User: The target is the ATP synthase epsilon subunit from Cryptobacteroides: MKLVIVSPTRTLCSTETDEVTFPGSAGRFTVLTGHAPLLSSLSAGEITYTSGKDRTVIAVKSGVVRVKDDNIEACVVTAEGDKR

The starting antibody Fv is: VH: DVKLVESGGGLVKLGGSLKLSCAASGFTFSDYWMSWVRQTPEKRLELVAVIDDGIGQTYYPDTVKGRFTISRDNAQNTLYLQMSSLKSEDTALYYCARLYVSSYIIKSYWGQGTTLTVSS VL: DVVMTQTPLSLPVSLGDQASISCRSSQSFVGSSRLNRLHWYLQKPGQSPKLLIYKLSNRASGVPDRFSGSGSGTDFTLKISRVEAEDLGVYFCSQVRNNSYTFGGGTKLEIK

Co-folded model of the target and the binder:
């Protein structure tokens, strides 16, 4: 799956993955390869995805995600304020 | 160790109803997509229901849509299949399965199955 | 509606032979990761199916390297370089589309 996560100011993620978990407004959910089309709003929480053997976590305050044909596009407002 | 144990199979009349159960252990049940797969007397495998890990989205093939309902109880680590309006074509061995894989989820698990026989 | 067609339906072999099983999808896969939707299962006599190859070519845990998966477009192949007695059973290909699995009809690998 192609995962793209953007904020109003920058691209936060552009990578290949086969598993992404989102903090949906109705609860957490996971997108796997071959997922049906989905449009969901995001609440405050964490987006978690796996690239290779590495797991990455992105903290968000809100957003929206679209899934179609193994393309995942999320537009988010970050909880950015601390960088490591 | 991961364990999936199906129960509730039996002999049912045409047009009848039956509910299958699957007890899950050895993994965090609520984190995984779960499914029911049946094996026909001709040994063909058919997915009959799937439920996601979170918001309770469900998916059914047209052959059972409107007749079968998958559900889960994450507090009791139990998966269910409610079947109604049963047809002779529904006669099969029904597996509870954790099918869906990724680079992180590299294993799948199937139970032993429970048999449904639909008779006239 | 996607149909997965396997050939042959029965594959008699001698131990030590190479075996090749074909799987064909009635429709091209759609999406950015379309080949990652193809998986192979082995059902040994009296057992439940087990994952053998996932995402086209990746061996599941404990699967020996004599098994390999490949393919493109609508045509996919499972190869066994040297068949052993423990490899006997029924092989199923599958694809995931719109959250659902479709399975091939199966190929029985058996001793001549």
């Amino acid at each position: 799956m192609k995962l793209v996560i953007v904020s109003p100011t920058r691209t936060l993620c552009s990578t290949e993955t086969d598993e992404v978990t989102f903090p949906g407004s109705a609860g957490r959910f996971t997108v796997l390869t071959g997922h049906a089309p989905l449009l969901s709003s995001l609440s405050a929480g964490e987006i978690t995805y796996t690239s290779g053997k590495d797991r990455t976590v992105i903290a968000v305050k809100s957003g929206v995600v679209r899934v179609k044909d193994d393309n995942i596009e999320a537009c988010v407002v970050t909880a950015e304020g601390d960088k490591r | 160790d991961v364990k999936l144990v199906e129960s509730g199979g039996g002999l049912v009349k045409l047009g009848g109803s039956l509910k299958l159960s699957c007890a899950a252990s050895g993994f965090t049940f609520s984190d995984y997509w779960m499914s029911w797969v049946r094996q026909t007397p001709e040994k063909r495998l058919e997915l009959v229901a799937v439920i996601d890990d979170g918001i309770g989205q469900t998916y059914y093939p047209d052959t059972v849509k409107g007749r079968f309902t998958i559900s889960r109880d994450n507090a009791q680590n139990t998966l269910y299949l409610q079947m109604s309006s049963l047809k002779s074509e529904d006669t099969a061995l029904y597996y509870c399965a954790r099918l869906y894989v990724s680079s992180y989820i590299i294993k799948s698990y199937w139970g032993q199955g429970t048999t449904l026989t639909v008779s006239s | 509606d996607v149909v997965m067609t396997q050939t042959p339906l029965s594959l008699p072999v001698s131990l030590g032979d190479q075996a090749s099983i074909s799987c064909r999808s009635s429709q091209s896969f759609v999406g950015s990761s379309r080949l990652n939707r193809l998986h192979w299962y082995l059902q040994k006599p009296g057992q439940s199916p087990k994952l053998l190859i996932y995402k086209l070519s990746n061996r599941a845990s404990g699967v020996p390297d004599r098994f390999s998966g490949s393919g493109s477009g609508t045509d996919f192949t499972l190869k066994i370089s040297r068949v052993e007695a423990e490899d006997l059973g029924v092989y199923f290909c599958s694809q995931v589309r719109n959250n659902s699995y479709t399975f091939g009809g199966g190929t029985k690998l058996e001793i001549k």

Where do they meet?

Expert: The heavy chain covers target Ala26 to Leu32 and reaches the acidic Asp18 and Glu19. The light chain meets the target's Gly34 to Ala36 loop, plus Asp69 and Asp70. All structures and binding outcomes here are computed, not measured. Numbering is sequential along each chain.

User: Are heavy Ser103 to Gly, light Ser32 to Leu and light Asn98 to Arg together bad news for binding?

Expert: Yes, the prediction is far worse. In the reference, the best design so far, Ser103 hydrogen-bonds to target Asp18, Ser32 to the backbone of Lys2, Asp69 and Asp70, and Asn98 to that of Gly34. Losing both serine hydroxyls may matter, but the variant cannot be placed reliably.

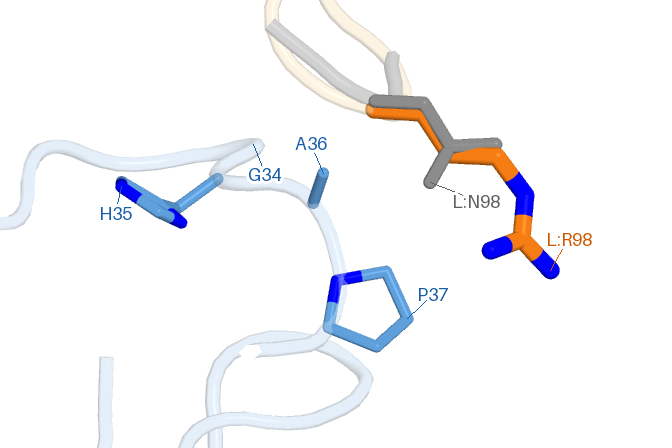
Light Asn98 to Arg near target Gly34 to Pro37, with the old side chain gray, the new orange and the target blue. Dashes in these pictures mark polar contacts in a single prediction; the text goes by what most predictions agree on, which may be fewer bonds.

User: Evaluate heavy Gly54 to Asp with light Asn99 to Gln against the reference.

Expert: It probably underperforms badly, and its pose is uncertain. Gly54 only grazes target Arg28 and Phe29, whereas Asn99 fits against His35 and Ala36 with hydrogen bonds to the loop's backbone. Either larger residue might crowd its site.

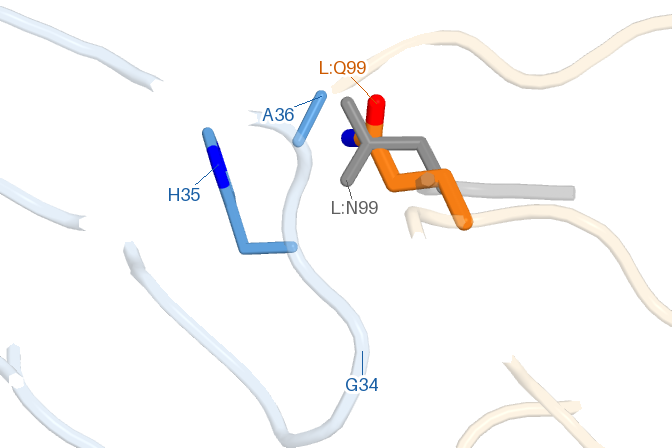
Light Asn99 to Gln beside target Gly34, His35 and Ala36.

User: Does combining heavy Gly54 to Ile, heavy Ile55 to Leu and light Gly31 to Thr help or hurt?

Expert: It is predicted to hurt greatly. Ile55 rests on target Ala26, Gly27 and Phe29, and leucine branches differently. Both glycines, at the contact's edge, give way to stiffer residues. With no dependable pose, the cause stays open.

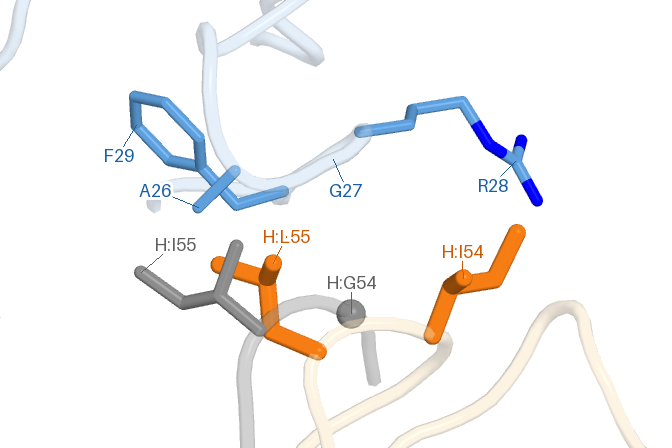
Heavy Ile55 to Leu and Gly54 to Ile near target Ala26 to Phe29.

User: Which binds more tightly, the reference or a variant with heavy Ser102 to Gly, light Asn36 to Gly and light Asn98 to Val?

Expert: The reference, by a wide predicted margin. The variant finds no convincing pose. It removes Ser102's hydroxyl, a partner for target Glu19, and alters Asn98 against Ala36 and Asn36 near Thr33. Two new glycines could also loosen the loops.

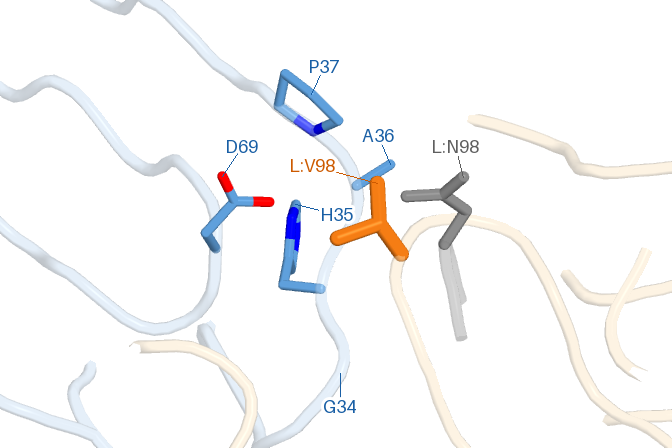
Light Asn98 to Val, laid onto the earlier pose, near target Gly34 to Pro37.

User: Is changing heavy Ile105 and Lys107 both to Tyr bad news?

Expert: Yes, the modelled result is much poorer, with no settled pose. Ile105 lies against target Glu19, while Lys107 makes no lasting contact. Two bulky rings may disturb this CDR-H3 loop.

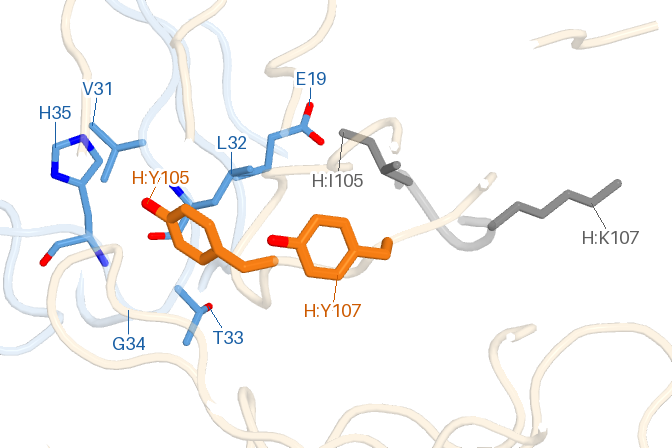
Heavy Ile105 to Tyr and Lys107 to Tyr, laid onto the earlier pose, with target Glu19 and Val31 to His35.

User: How does heavy Gly54 to Ile with light Ser32 to Pro and light Arg37 to Phe compare?

Expert: It probably underperforms the reference. Ile54 gains contact with target Gly27 and Arg28, but neighbouring Ile55 loses Ala26 and Gly27. Pro32 sits against Lys2, Asp70 and Asn71 without serine's hydrogen bonds. Phe37 touches Thr33, replacing a salt bridge to Asp70. The added packing apparently fails to cover the losses.

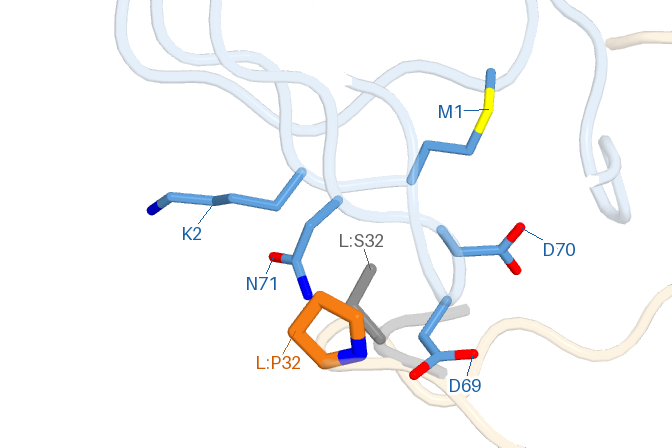
Light Ser32 to Pro near target Lys2, Asp70 and Asn71.

User: Does heavy Asp53 to Arg with light Ser32 to Lys help or hurt?

Expert: It hurts severely in the prediction, leaving no trustworthy pose. Asp53 hydrogen-bonds to both the side chain and backbone of target Thr30. Arginine, long and positive, is a poor substitute for that short acceptor, though Ser32's replacement could also contribute.

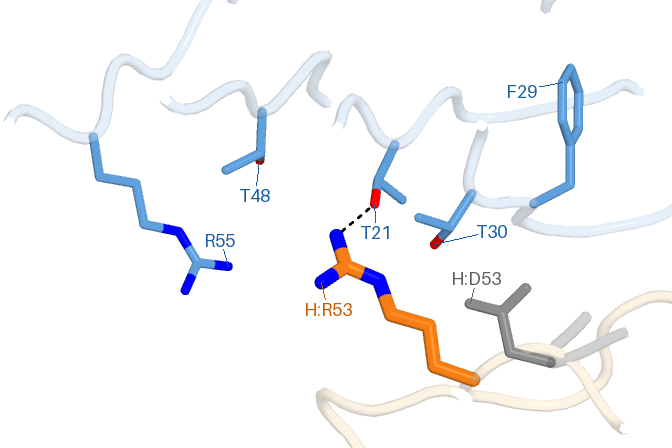
Heavy Asp53 to Arg near target Phe29 and Thr30.

User: Which binds more tightly, the reference or heavy Tyr104 to Asp with light Gly31 to Arg and light Ser32 to Tyr?

Expert: The reference is expected to. Tyr104 lies against target Glu19 and Arg55, and aspartate might be repelled by Glu19. The light substitutions add bulk near Asp69 and Asp70. The variant's placement is too uncertain to test either idea.

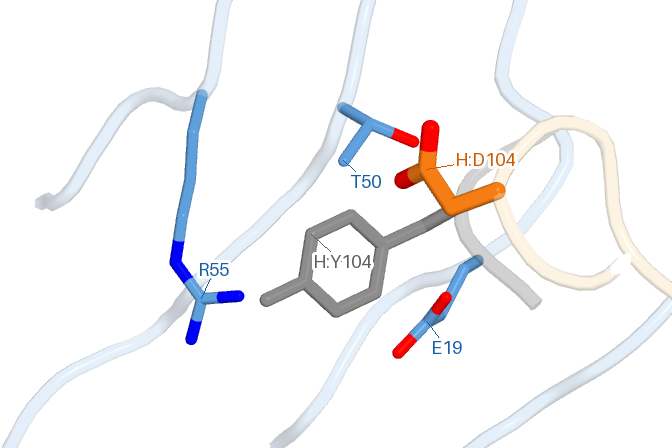
Heavy Tyr104 to Asp near target Glu19, Thr50 and Arg55.

User: Are heavy Tyr100 to Phe, heavy Ile105 to Asn and light Asn99 to Ser bad news?

Expert: No, they are predicted good news, and this variant becomes the reference. Phe100 keeps the hydrophobic contact with target Leu32. Ser99 retains the hydrogen bonds to the Gly34 and Ala36 backbone, with less packing. Asn105 leaves Glu19, as does heavy Tyr104. Contacts mostly disappear, so they do not explain the gain.

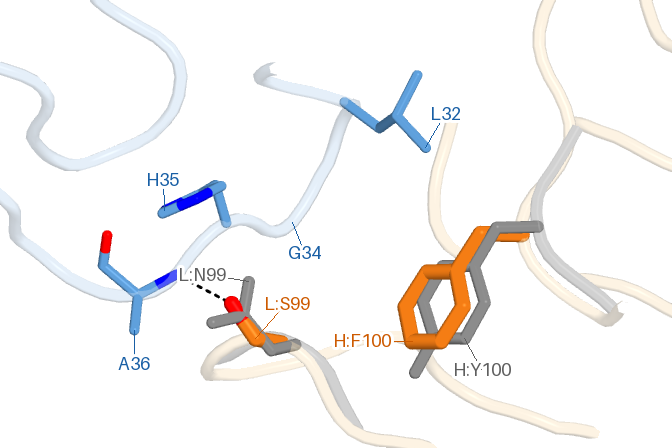
Light Asn99 to Ser and heavy Tyr100 to Phe near target Leu32 and Gly34 to Ala36.

User: Evaluate heavy Tyr104 to Arg on that background.

Expert: It probably outperforms the reference, and it is carried forward. Tyrosine here touches target Thr50 and hydrogen-bonds to the Lys53 backbone. Arginine instead forms a salt bridge with Glu19, which plausibly outweighs its closeness to the positive Arg55.

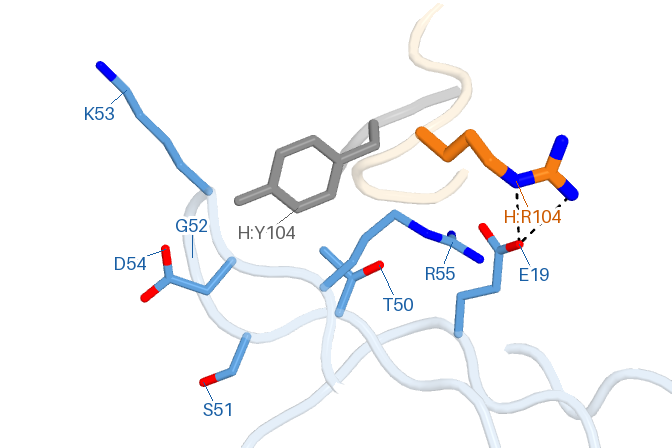
Heavy Tyr104 to Arg among target Glu19, Thr50, Lys53 and Arg55.

User: Does heavy Asp52 to Gly with light Arg97 to Lys help or hurt?

Expert: It is predicted to help, and both substitutions join the reference. Gly52 loses a faint contact with target Phe29, and Lys97 skims Gly34 as arginine does. Elsewhere, heavy Ser30 gains a backbone hydrogen bond to Arg28, and light Asn98 regains contact with Ala36. The benefit may therefore be indirect.

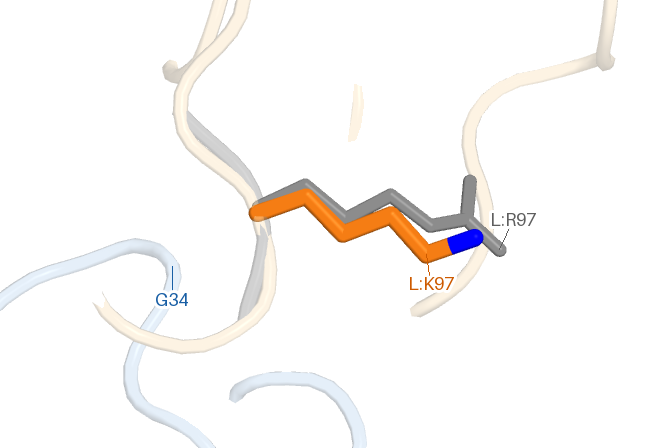
Light Arg97 to Lys beside target Gly34.

User: Which binds more tightly, the reference or heavy Trp33 to His with heavy Gln57 to Gly and light Val30 to Lys?

Expert: The reference, far more so by prediction. His33 keeps the hydrogen bond to target Thr30 and contact with Leu32, but loses His35. Heavy Tyr59 also leaves Ala36, and light Arg37 leaves Gly34. Gln57 and Val30 contribute little direct contact, so the smaller ring is a plausible, unproven cause.

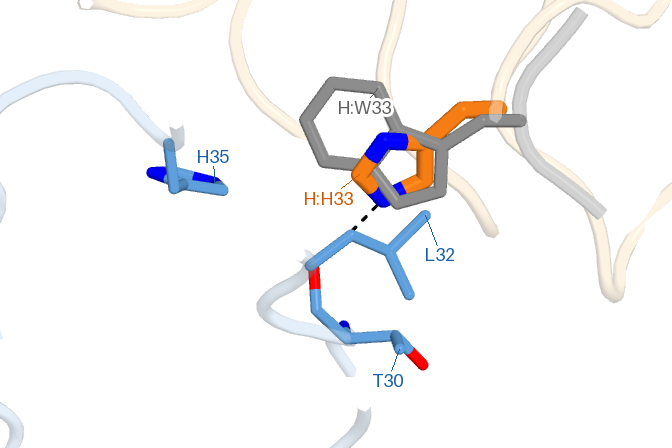
Heavy Trp33 to His near target Thr30, Leu32 and His35.

User: Is heavy Asp53 to Glu with light Val96 to Ile bad news?

Expert: Yes, a large drop is predicted. Glu53 still hydrogen-bonds to target Thr30, but the salt bridge Asp53 makes to Arg28 in this reference disappears, along with heavy Ser30's bond there. Ile96 presses closer to Gly34. Acid length may matter as well as charge.

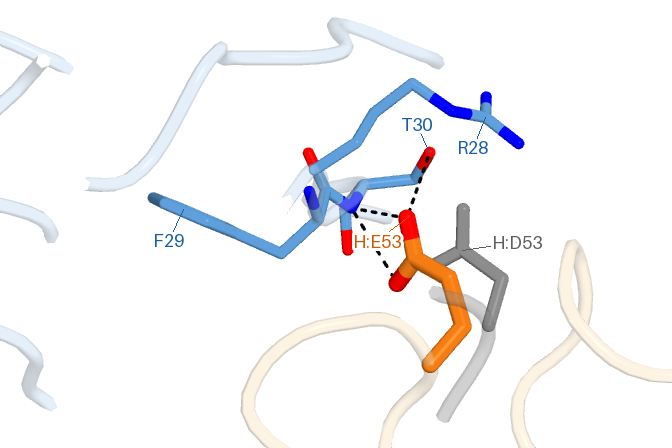
Heavy Asp53 to Glu beside target Arg28, Phe29 and Thr30.

User: Evaluate heavy Phe100 to Asp, heavy Arg104 to Phe and light Asn36 to Trp together.

Expert: The variant probably falls far below the reference. Asp100 puts a charge against hydrophobic target Leu32. Phe104 trades the Glu19 salt bridge for contact with Thr50, Lys53 and Asp54, while Trp36 finds no stable partner. Both heavy substitutions look costly, though neither is isolated.

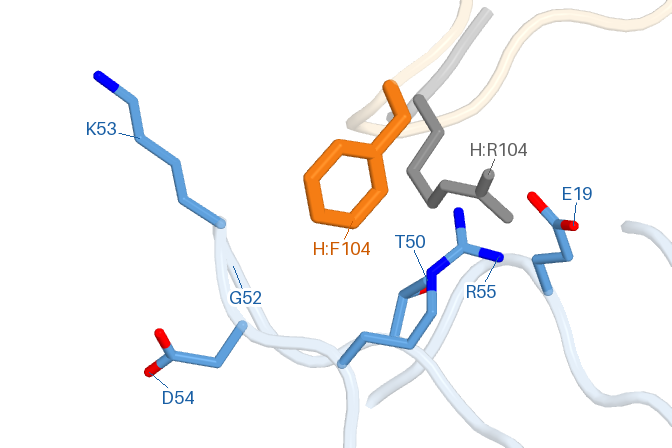
Heavy Arg104 to Phe among target Glu19, Thr50 and Gly52 to Arg55.

User: Does heavy Ile106 to Pro with light Gly31 to Asp help or hurt?

Expert: Neither, as modelled, so the reference stays. Neither position engages the target steadily before or after. Heavy Ser30 loses its bond to target Arg28, suggesting that bond is dispensable.

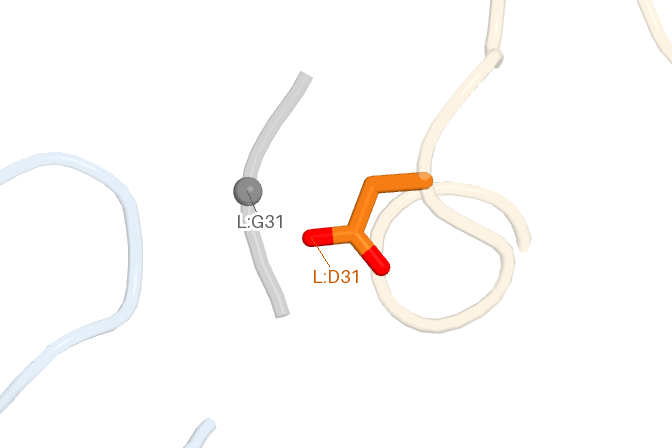
Light Gly31 to Asp, with the old binder laid onto the new pose and no target residue near enough to draw.

User: Which binds more tightly, the reference or light Gly31 to Ser with light Arg37 to Gly?

Expert: Neither; the predictions look equivalent, and the reference stands. Ser31 makes no regular contact. Gly37 merely brushes target Thr33, giving up arginine's Gly34 contact and Asp70 salt bridge, which thus seem to add little.

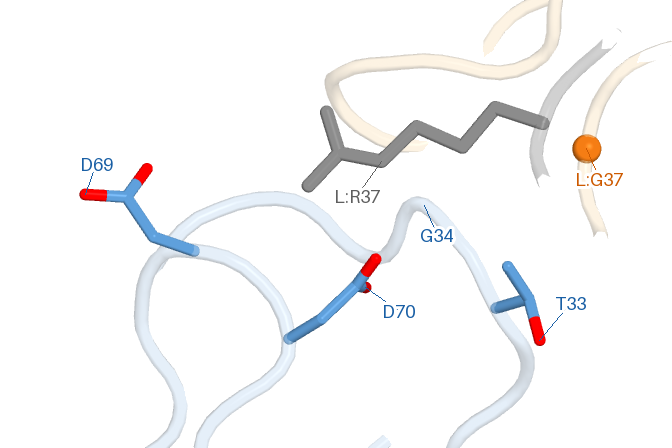
Light Arg37 to Gly near target Thr33, Gly34 and Asp70.

User: Which design is best overall?

Expert: The one with heavy Gly52, Phe100, Arg104 and Asn105, plus light Lys97 and Ser99. It has a confidently modelled interface and is predicted to bind far better than the start: VH: DVKLVESGGGLVKLGGSLKLSCAASGFTFSDYWMSWVRQTPEKRLELVAVIGDGIGQTYYPDTVKGRFTISRDNAQNTLYLQMSSLKSEDTALYYCARLFVSSRNIKSYWGQGTTLTVSS VL: DVVMTQTPLSLPVSLGDQASISCRSSQSFVGSSRLNRLHWYLQKPGQSPKLLIYKLSNRASGVPDRFSGSGSGTDFTLKISRVEAEDLGVYFCSQVKNSSYTFGGGTKLEIK

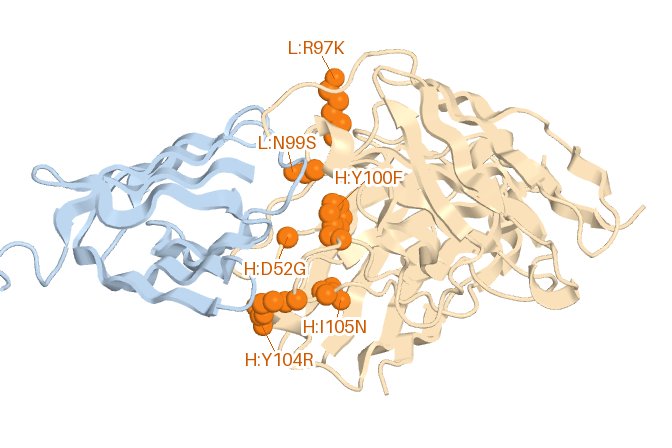
The final complex, with the target pale blue, the binder pale orange and changed side chains as orange spheres.

User: What does this target want from a binder?

Expert: The predictions favor complementary charges. Heavy Arg104 pairs with target Glu19, the only gain traced to a single substitution. Light Lys55 meets Asp18, and heavy Asp31 and the short Asp53 meet Arg28, with Asp53 also holding Thr30.

They also favor aromatic heavy Trp33 and Phe100 over target Leu32, Tyr59 against Ala36, and Ile55 on Ala26 and Gly27. Small polar residues suit the hydrogen-bonding sites: heavy Ser102 and Ser103 at Glu19 and Asp18, and light Asn98 and Ser99 along the Gly34 to Ala36 backbone.

The changes to avoid, though all come from combined substitutions, are a longer side chain at heavy 53, a smaller ring at heavy 33, an acid at heavy 100 or 104, and replacing heavy Gly54 or light Ser32.